The target is the bacterial damage-inducible protein DinB.

Target sequence: MGRSMTAEMVRTLYRYSAWATARIFQTATRLSPAELASPSGASFSSVRETLVHIMAAQWIWLSRWNGTSPTSMLDPREFPDLASIRARWDQIEADTQRFVATVTDAELAKVVEYRNTRGERWAYPLWQQVVHQVNHATYHRGEVGISRPRVDSRALGPDRGRHAAIRRDRDRRRARQGRRVSQHPR

Starting minibinder sequence: MDFEEAAKEHFKILLKVFKDNEGDFDYKNELETAIEELEYMLEDAKNDGLKEVFKEALKEFKELLK

This is the structural model for those sequences.
Amino acid sequence: MGRSMTAEMVRTLYRYSAWATARIFQTATRLSPAELASPSGASFSSVRETLVHIMAAQWIWLSRWNGTSPTSMLDPREFPDLASIRARWDQIEADTQRFVATVTDAELAKVVEYRNTRGERWAYPLWQQVVHQVNHATYHRGEVGISRPRVDSRALGPDRGRHAAIRRDRDRRRARQGRRVSQHPR
Amino acid sequence: MDFEEAAKEHFKILLKVFKDNEGDFDYKNELETAIEELEYMLEDAKNDGLKEVFKEALKEFKELLK
């Protein structure tokens, strides 16, 4: 039994995703450059690096759906400020909206192969890759919200424990992205 | 479509996907991820209508984890 998604469901998911991304940018614009680059409670070292990671993941999955398999993520060093991140993300978002505007129910149900950045081959139904990309972005947007610099950024104890837990969860999620299909007979 | 409506539809779609694949190990981590975002969005929300959307979705997603 197929439990695939419709193209209209995918367009709805990405309409929300675009809104949620705009909200974390609005929040990030309230940070000084120093605050943006400051160590945070997230698995990445700063809000800036977390934003680049969300953007890079959106870009790499879109590349895979368009038939290319990049061998590396976007380099955070190329995005030193919000303006550079926004400029690139606007392009990626426009490309994303173009993709979802034309995707079909039949395409969403098909298994699509890609190579991860280590060159390993993976295959998932397209709709499952879409859900995964949307949820990855959702998780890291949540991390931006809880990782904003706070009044007492040098507090000992509990805050550092949260950093470690969050980092491990992110790392597990990245490691699992390409391996789920072998457990999913569809 | 206004944003409250879009958010409601987004989480309704995710909930359907998770329910339709209940018991599949691959989706438990994705469900936990969705819950984490909902908790952030609820804490940050400034609109009462949007807060209710996130509260309802959060309740449904947590129930599904059981």

Every structure here is computed, and every binding outcome is predicted from those models rather than measured.

## Positions 9 and 14

What do Glu9→Gln and Leu14→Phe do in the binder's first helix? The variant ranks worse than the starting design, which remains the template, the best design so far on which each variant is built.

Leu14 rests against target Leu13, while Glu9 only grazes target Thr12. A bulky ring at position 14 may fit poorly, but the variant cannot be placed reliably on the target, and either substitution could be responsible.

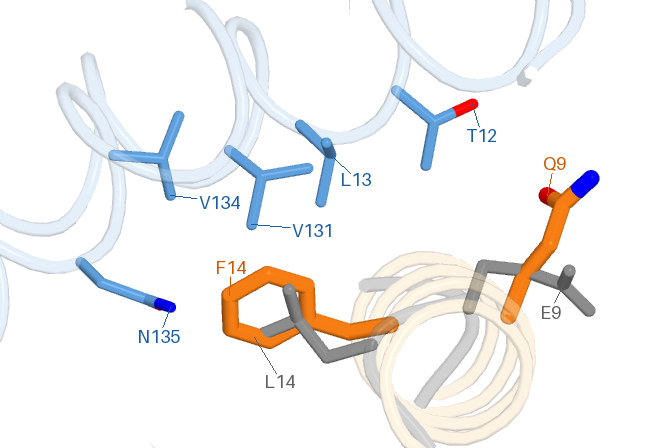
Leu14→Phe and Glu9→Gln, with old side chains gray, new ones orange, and target residues including Thr12, Leu13 and Val134 blue. Dashes in these pictures mark polar contacts in a single prediction; the discussion ignores those that don't recur across predictions.

## Position 34

How does Ala34→Asn fare in the second helix? Computed binding goes down, so alanine stays.

Ala34 lies just within reach of target Thr138. The variant's placement is uncertain, but a plausible reading is that the larger, polar asparagine lacks room or a hydrogen-bond partner there.

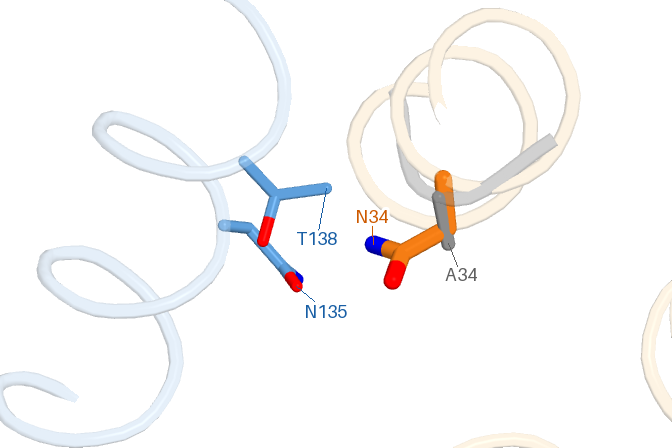
Ala34→Asn beside target Asn135 and Thr138.

## Positions 14 and 30

What follows from pairing Leu14→His with Glu30→Asp? The predicted effect is negative, and neither is kept.

In the template, Leu14 meets target Leu13, and Glu30 in the second helix hydrogen-bonds to target His132 and Asn135. Histidine brings polarity to a hydrophobic contact, and aspartate shortens the acid's reach. Either might hurt, and the model offers no dependable complex to inspect.

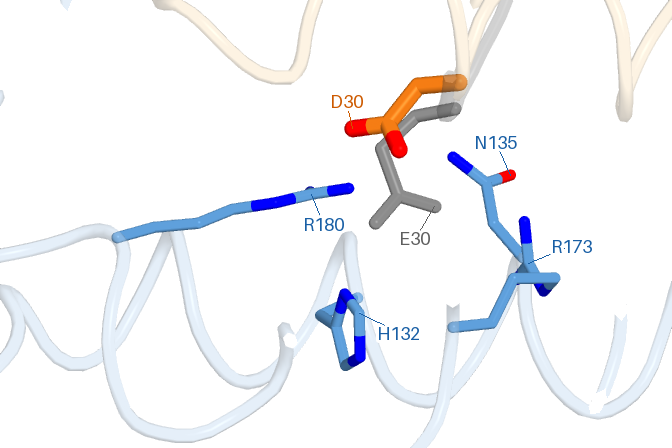
Glu30→Asp near target His132, Asn135 and Arg180.

## Position 21

Does Asn21→Ser in the first helix make a difference? The variant ranks about the same, and the template stands.

Asn21 brushes target Arg3 and Trp127, whereas serine finds no lasting partner. The binder shifts, separating its Tyr27 from target Trp127 and its Met41 from target Trp19, apparently at little cost.

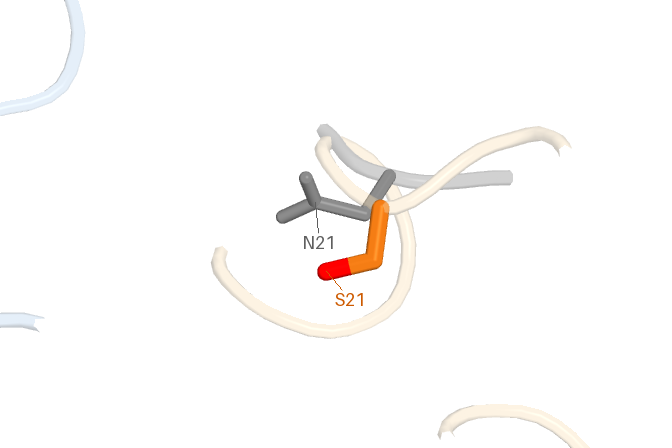
Asn21→Ser, with the old binder laid onto the variant's position.

## Positions 11 and 24

What happens with Phe11→His and Asp24→Tyr? This variant is expected to be a weaker binder and is set aside.

Phe11 in the first helix lies against target Tyr16, while Asp24 in the following loop has no regular partner. Making the aromatic contact more polar is a possible cause, although the substitutions are not separated and the new binding geometry is unclear.

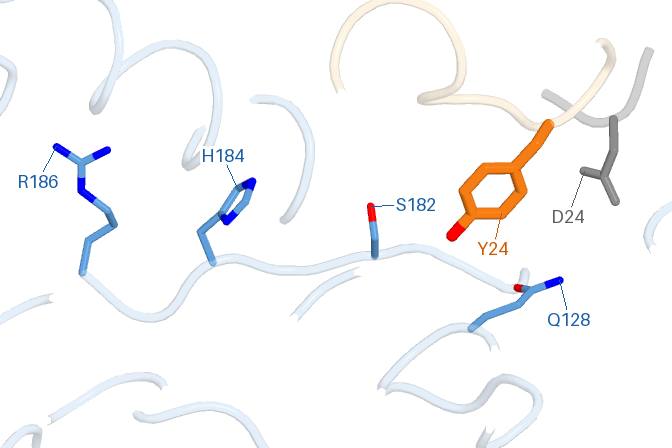
Asp24→Tyr with target Gln128, His184 and Arg186.

## Positions 13, 26 and 37

Where do Ile13→Tyr, Asp26→Glu and Glu37→Ile leave the design? It ranks worse, and the template is unchanged.

Ile13 nestles among target Met9, Thr12 and Leu13, and the loop's Asp26 touches target Arg180. Glu37 in the second helix meets target Thr138 and forms a salt bridge with Arg141. Isoleucine cannot make that bridge, and tyrosine may crowd the site at 13. Without a reliable placement, both explanations remain inferences.

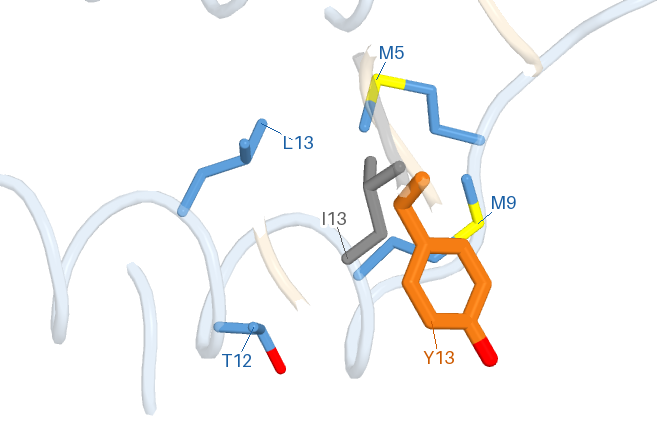
Ile13→Tyr among target Met5, Met9, Thr12 and Leu13.

## Position 24

What does lengthening a loop acid, Asp24→Glu, do? Computed binding is essentially level, so Asp24 stays.

Glutamate just reaches target Gln128, and the binder repositions. Its Asn21 gains contact with target Trp127, but its Glu37 loses the salt bridge to target Arg141, and its Lys46 approaches the like-charged target Arg148. These and other changes may offset one another.

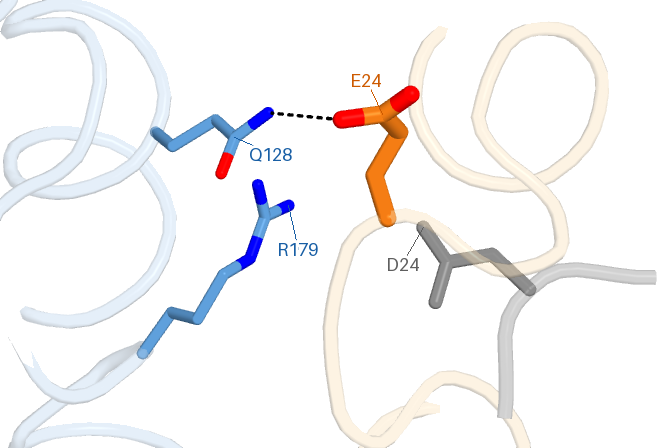
Asp24→Glu near target Gln128 and Arg179.

## Positions 13, 17 and 33

How do Ile13→Val, Val17→Tyr and Thr33→Met perform together? Their predicted effect is negative, and none carries forward.

In the template, Ile13 covers the patch around target Met9, Val17 touches target Met5, and Thr33 sits against target Asn135 and Tyr139. Valine offers less hydrophobic surface, while tyrosine and methionine need more space. No trustworthy arrangement emerges to show which matters.

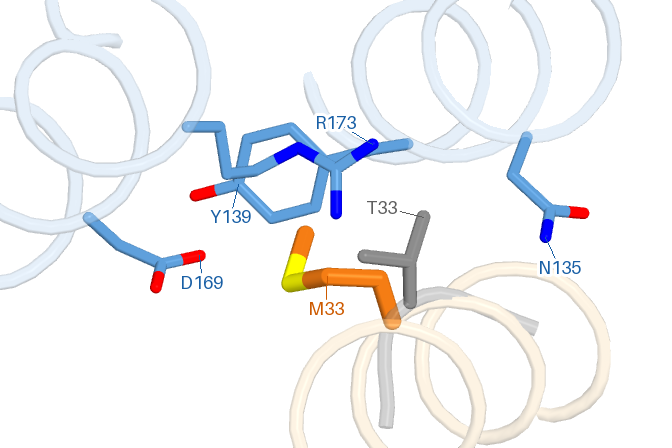
Thr33→Met beside target Asn135 and Tyr139.

## Positions 27, 33 and 36

What comes of Tyr27→Ser in the loop with Thr33→Ala and Glu36→Asp in the second helix? The variant ranks far better and becomes the template.

Each side chain gets smaller. Ser27 gives up tyrosine's contacts with target Trp127 and Gln128. Ala33 keeps target Tyr139 but leaves Asn135, and Asp36 trades target Tyr139 for a glancing touch on Ile146.

The binder also resettles: Val17 moves from target Met5 to Val131, Tyr40 hydrogen-bonds to target Thr27, and Met41 reaches target Ala20, while Ala7 and Asp20 lose packing. Reduced bulk may let the helices seat more favorably, but no single substitution can be credited.

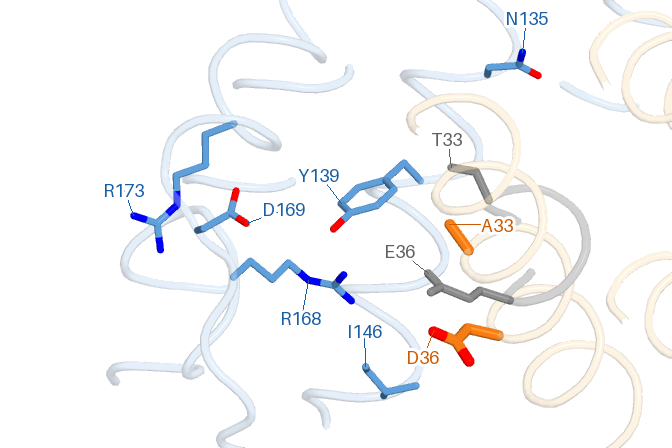
Glu36→Asp and Thr33→Ala near target Asn135, Tyr139 and Ile146.

## Positions 16 and 30

What is the effect of Lys16→Glu with Glu30→Leu? Computed binding falls sharply, and both are dropped.

Lys16 in the first helix has no consistent target partner, but Glu30 hydrogen-bonds to target Asn135 and pairs with Arg180. Leucine can do neither, which may explain the loss. The variant's placement is unresolved, however, and the charge reversal at 16 could contribute.

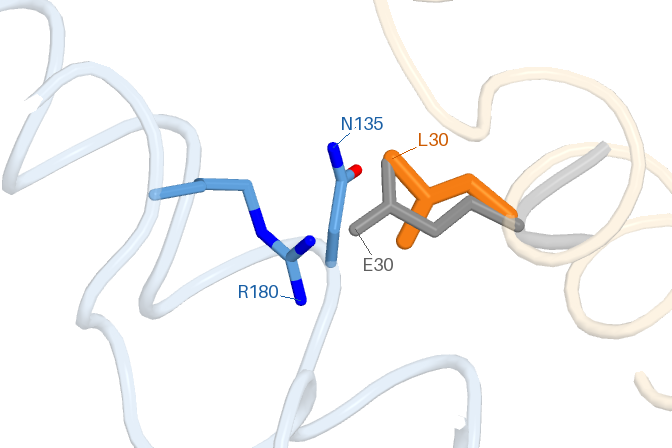
Glu30→Leu with target Asn135 and Arg180.

## Position 25

How does the loop substitution Phe25→Val turn out? It ranks far worse, so phenylalanine is retained.

Neither side chain holds a steady contact with the target in this comparison. The binder shifts and its Ala7 gains contact with target Tyr16, so the contacts do not explain the drop. The ring might help shape the loop between the helices.

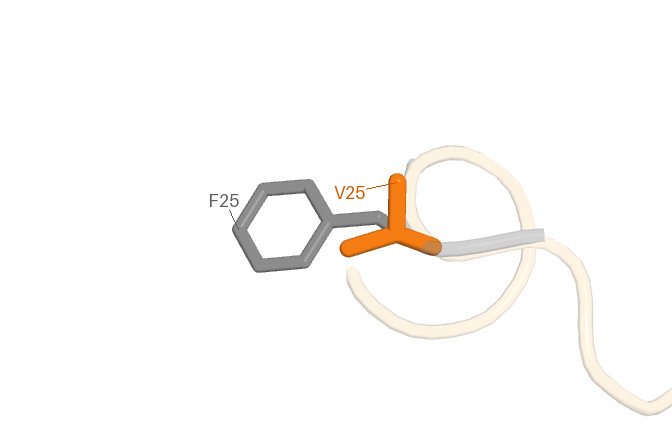
Phe25→Val, with the old binder superimposed on the variant.

## Position 44

What does Asp44→Glu do late in the second helix? The variant is expected to be a much weaker binder, and Asp44 stays.

Asp44 engages target Arg23 through a salt bridge and a backbone hydrogen bond. Glutamate pairs instead with target Arg30 and Arg148, and binder Glu37 gains a hydrogen bond to target Tyr16. Since charge is preserved, the result suggests that the shorter acid's fit with Arg23 matters more than the new pairings.

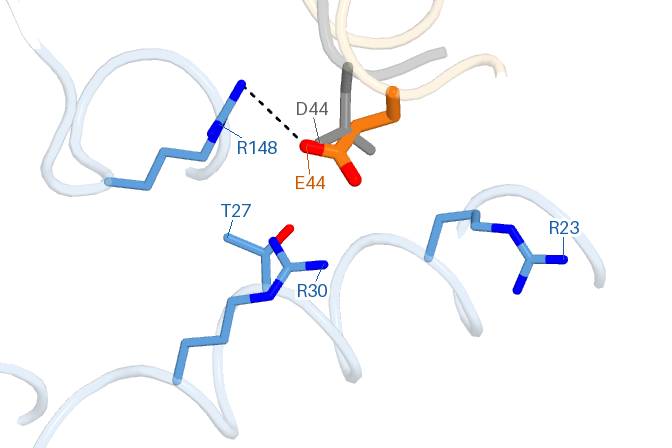
Asp44→Glu among target Arg23, Thr27, Arg30 and Arg148.

## Position 3

What happens when Phe3→Ile alters the start of the first helix? The predicted effect is neutral, leaving the template as it is.

Phe3 touches target Tyr16 and Trp19, while isoleucine keeps only Trp19. Elsewhere, binder Ala7 and Glu37 pick up contacts with target Tyr16, and binder His10 hydrogen-bonds to the backbone of target Leu13. These may compensate, and a ring seems dispensable here.

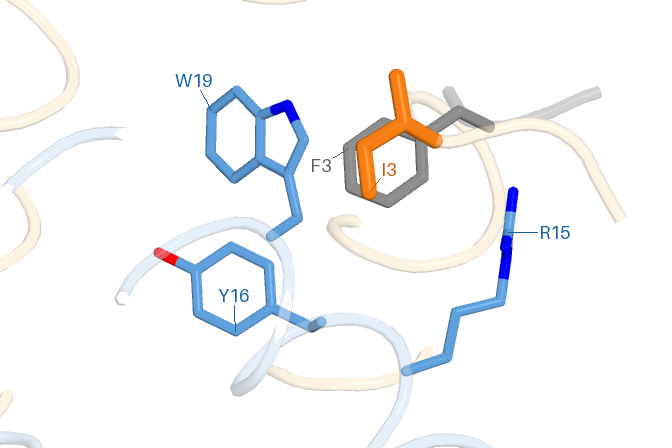
Phe3→Ile beside target Arg15, Tyr16 and Trp19.

## Positions 26, 29 and 43

How does the design respond to Asp26→Trp, Asn29→Tyr and Glu43→Tyr? It ranks far worse, and none is adopted.

Where Asp26 only skims target Arg180, Trp26 lies against target Gln128, Val131 and Val181. Position 29, previously unengaged, reaches target Arg174 and Gln177. Tyr43 contacts target Leu156 and hydrogen-bonds to its backbone, but forfeits glutamate's salt bridges to target Arg148 and Arg150. That loss may outweigh the added aromatic packing, though this variant does not isolate it.

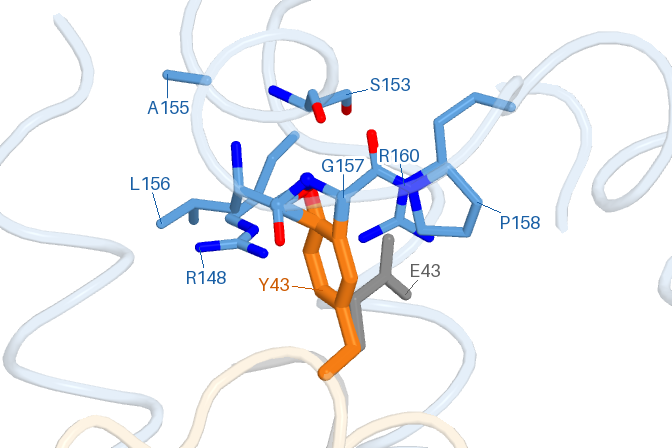
Glu43→Tyr near target Arg148 and Leu156.

## Positions 29 and 37

What do Asn29→Trp and Glu37→Phe bring to the second helix? The predicted effect is strongly negative, so the template holds.

Trp29 adds a hydrogen bond to target Gln177 and contact with Val181. Phe37 touches target Thr138 and Gly142 but cannot keep the salt bridge to Arg141. The binder moves, parting its Val17 from target Val131 and its Tyr40 from target Ile24. The lost charge, the added bulk or both may be responsible.

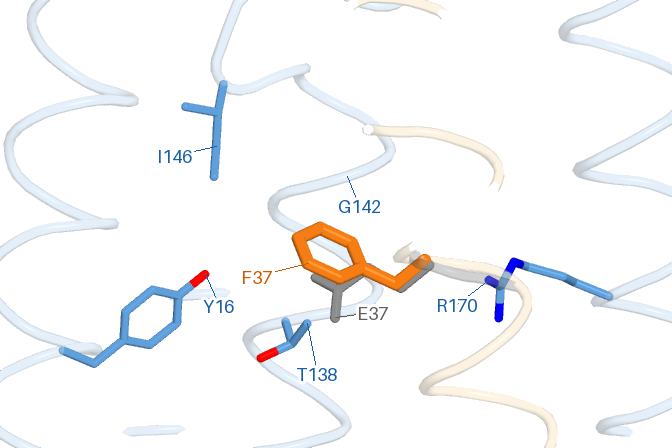
Glu37→Phe with target Tyr16, Thr138 and Gly142.

## Positions 3 and 26

How do Phe3→Asp and Asp26→Ile compare with the template? Computed binding goes up, and both enter the new template.

Asp3 leaves target Tyr16 but stays against Trp19, adding a hydrogen bond to it and a salt bridge to Arg15. An acid suits these neighbors, which offer an indole NH and a positive charge. Position 26 exchanges a faint contact with target Arg180 for one with Asn135.

As the binder shifts, its Met1, Ala7 and Leu14 meet target Thr12, Tyr16 and Val134, respectively, while its Glu30 loses the hydrogen bond to target Asn135. The gain belongs to the pair, since neither is tested alone.

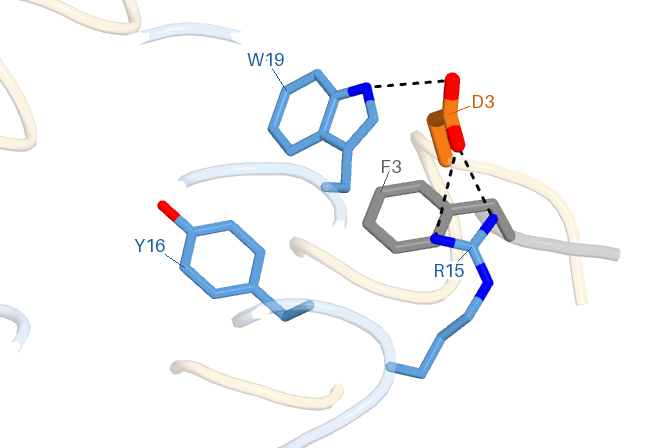
Phe3→Asp beside target Arg15, Tyr16 and Trp19.

## Positions 1 and 10

What results from Met1→Asn with His10→Leu? A much weaker binder is expected, and neither substitution is kept.

The terminal Met1 touches target Thr12 and makes a backbone hydrogen bond to Arg15. His10 in the first helix rests on target Leu13 and Tyr16. Leucine may be a poor substitute for that flat, polar ring, but the variant has no convincing modelled fit, leaving the cause open.

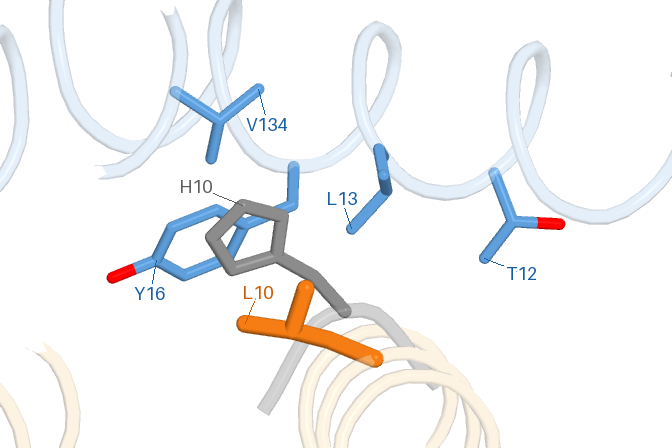
His10→Leu among target Thr12, Leu13, Tyr16 and Val134.

## Position 20

What does Asp20→Gln do late in the first helix? The variant ranks better and becomes the template.

Asp20 hardly reaches target Arg3, whereas Gln20 lies against it and gains a backbone hydrogen bond. The binder adjusts, losing contacts from its Leu14, Tyr40 and Phe54 to target Val134, Arg23 and Tyr16, respectively. Reach and hydrogen bonding appear more useful here than negative charge.

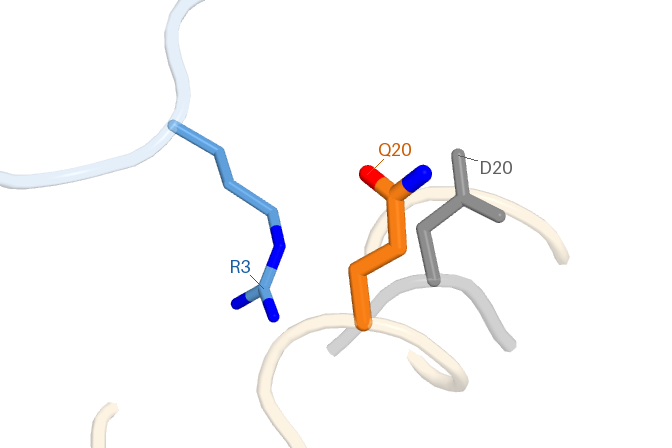
Asp20→Gln next to target Arg3.

## What the predictions favor

The best design overall carries Phe3→Asp, Asp20→Gln, Asp26→Ile, Tyr27→Ser, Thr33→Ala and Glu36→Asp. It ranks far better than the start, and its interface is predicted with confidence.

Final sequence: MDDEEAAKEHFKILLKVFKQNEGDFISKNELEAAIDELEYMLEDAKNDGLKEVFKEALKEFKELLK

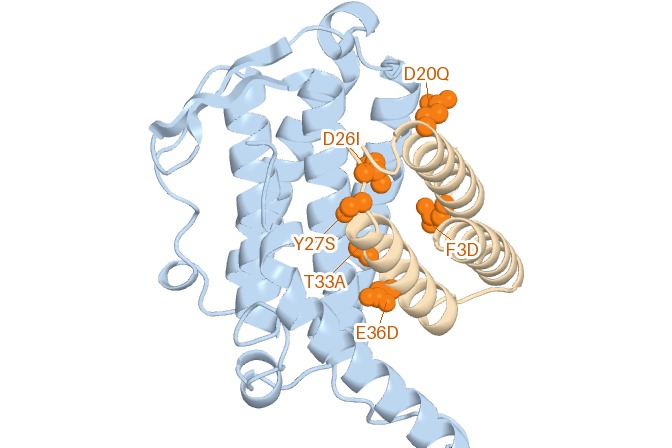
The final complex, with the target pale blue, the binder pale orange and side chains that differ from the start as orange spheres.

Along the binder's first helix, the predictions favor keeping the rings of His10 and Phe11 and the aliphatic Ile13, Leu14 and Val17, which cover the target surface around Met9, Leu13, Tyr16 and Val131. Polar residues suit the ends: Asp3 for target Arg15 and Trp19, and Gln20 for target Arg3. In the loop, they favor Phe25, which in the final complex lies on target Trp127, Gln128 and Val131.

Along the second helix, they favor acids: Glu30 by target Asn135, Glu37 at Arg141, Glu43 at Arg148 and Arg150, and the short Asp44 at Arg23. Binder Tyr40 and Met41 add packing on target Ile24 and Trp19, though neither is varied. The smaller Ser27, Ala33 and Asp36 are favored as a group.

The predictions argue against asparagine at binder position 34, valine at 25 and glutamate at 44. With less certainty, because the substitutions come in combinations, they also discourage disturbing the first helix's packing face or trading the acids at 30, 37 and 43 for hydrophobic or aromatic side chains.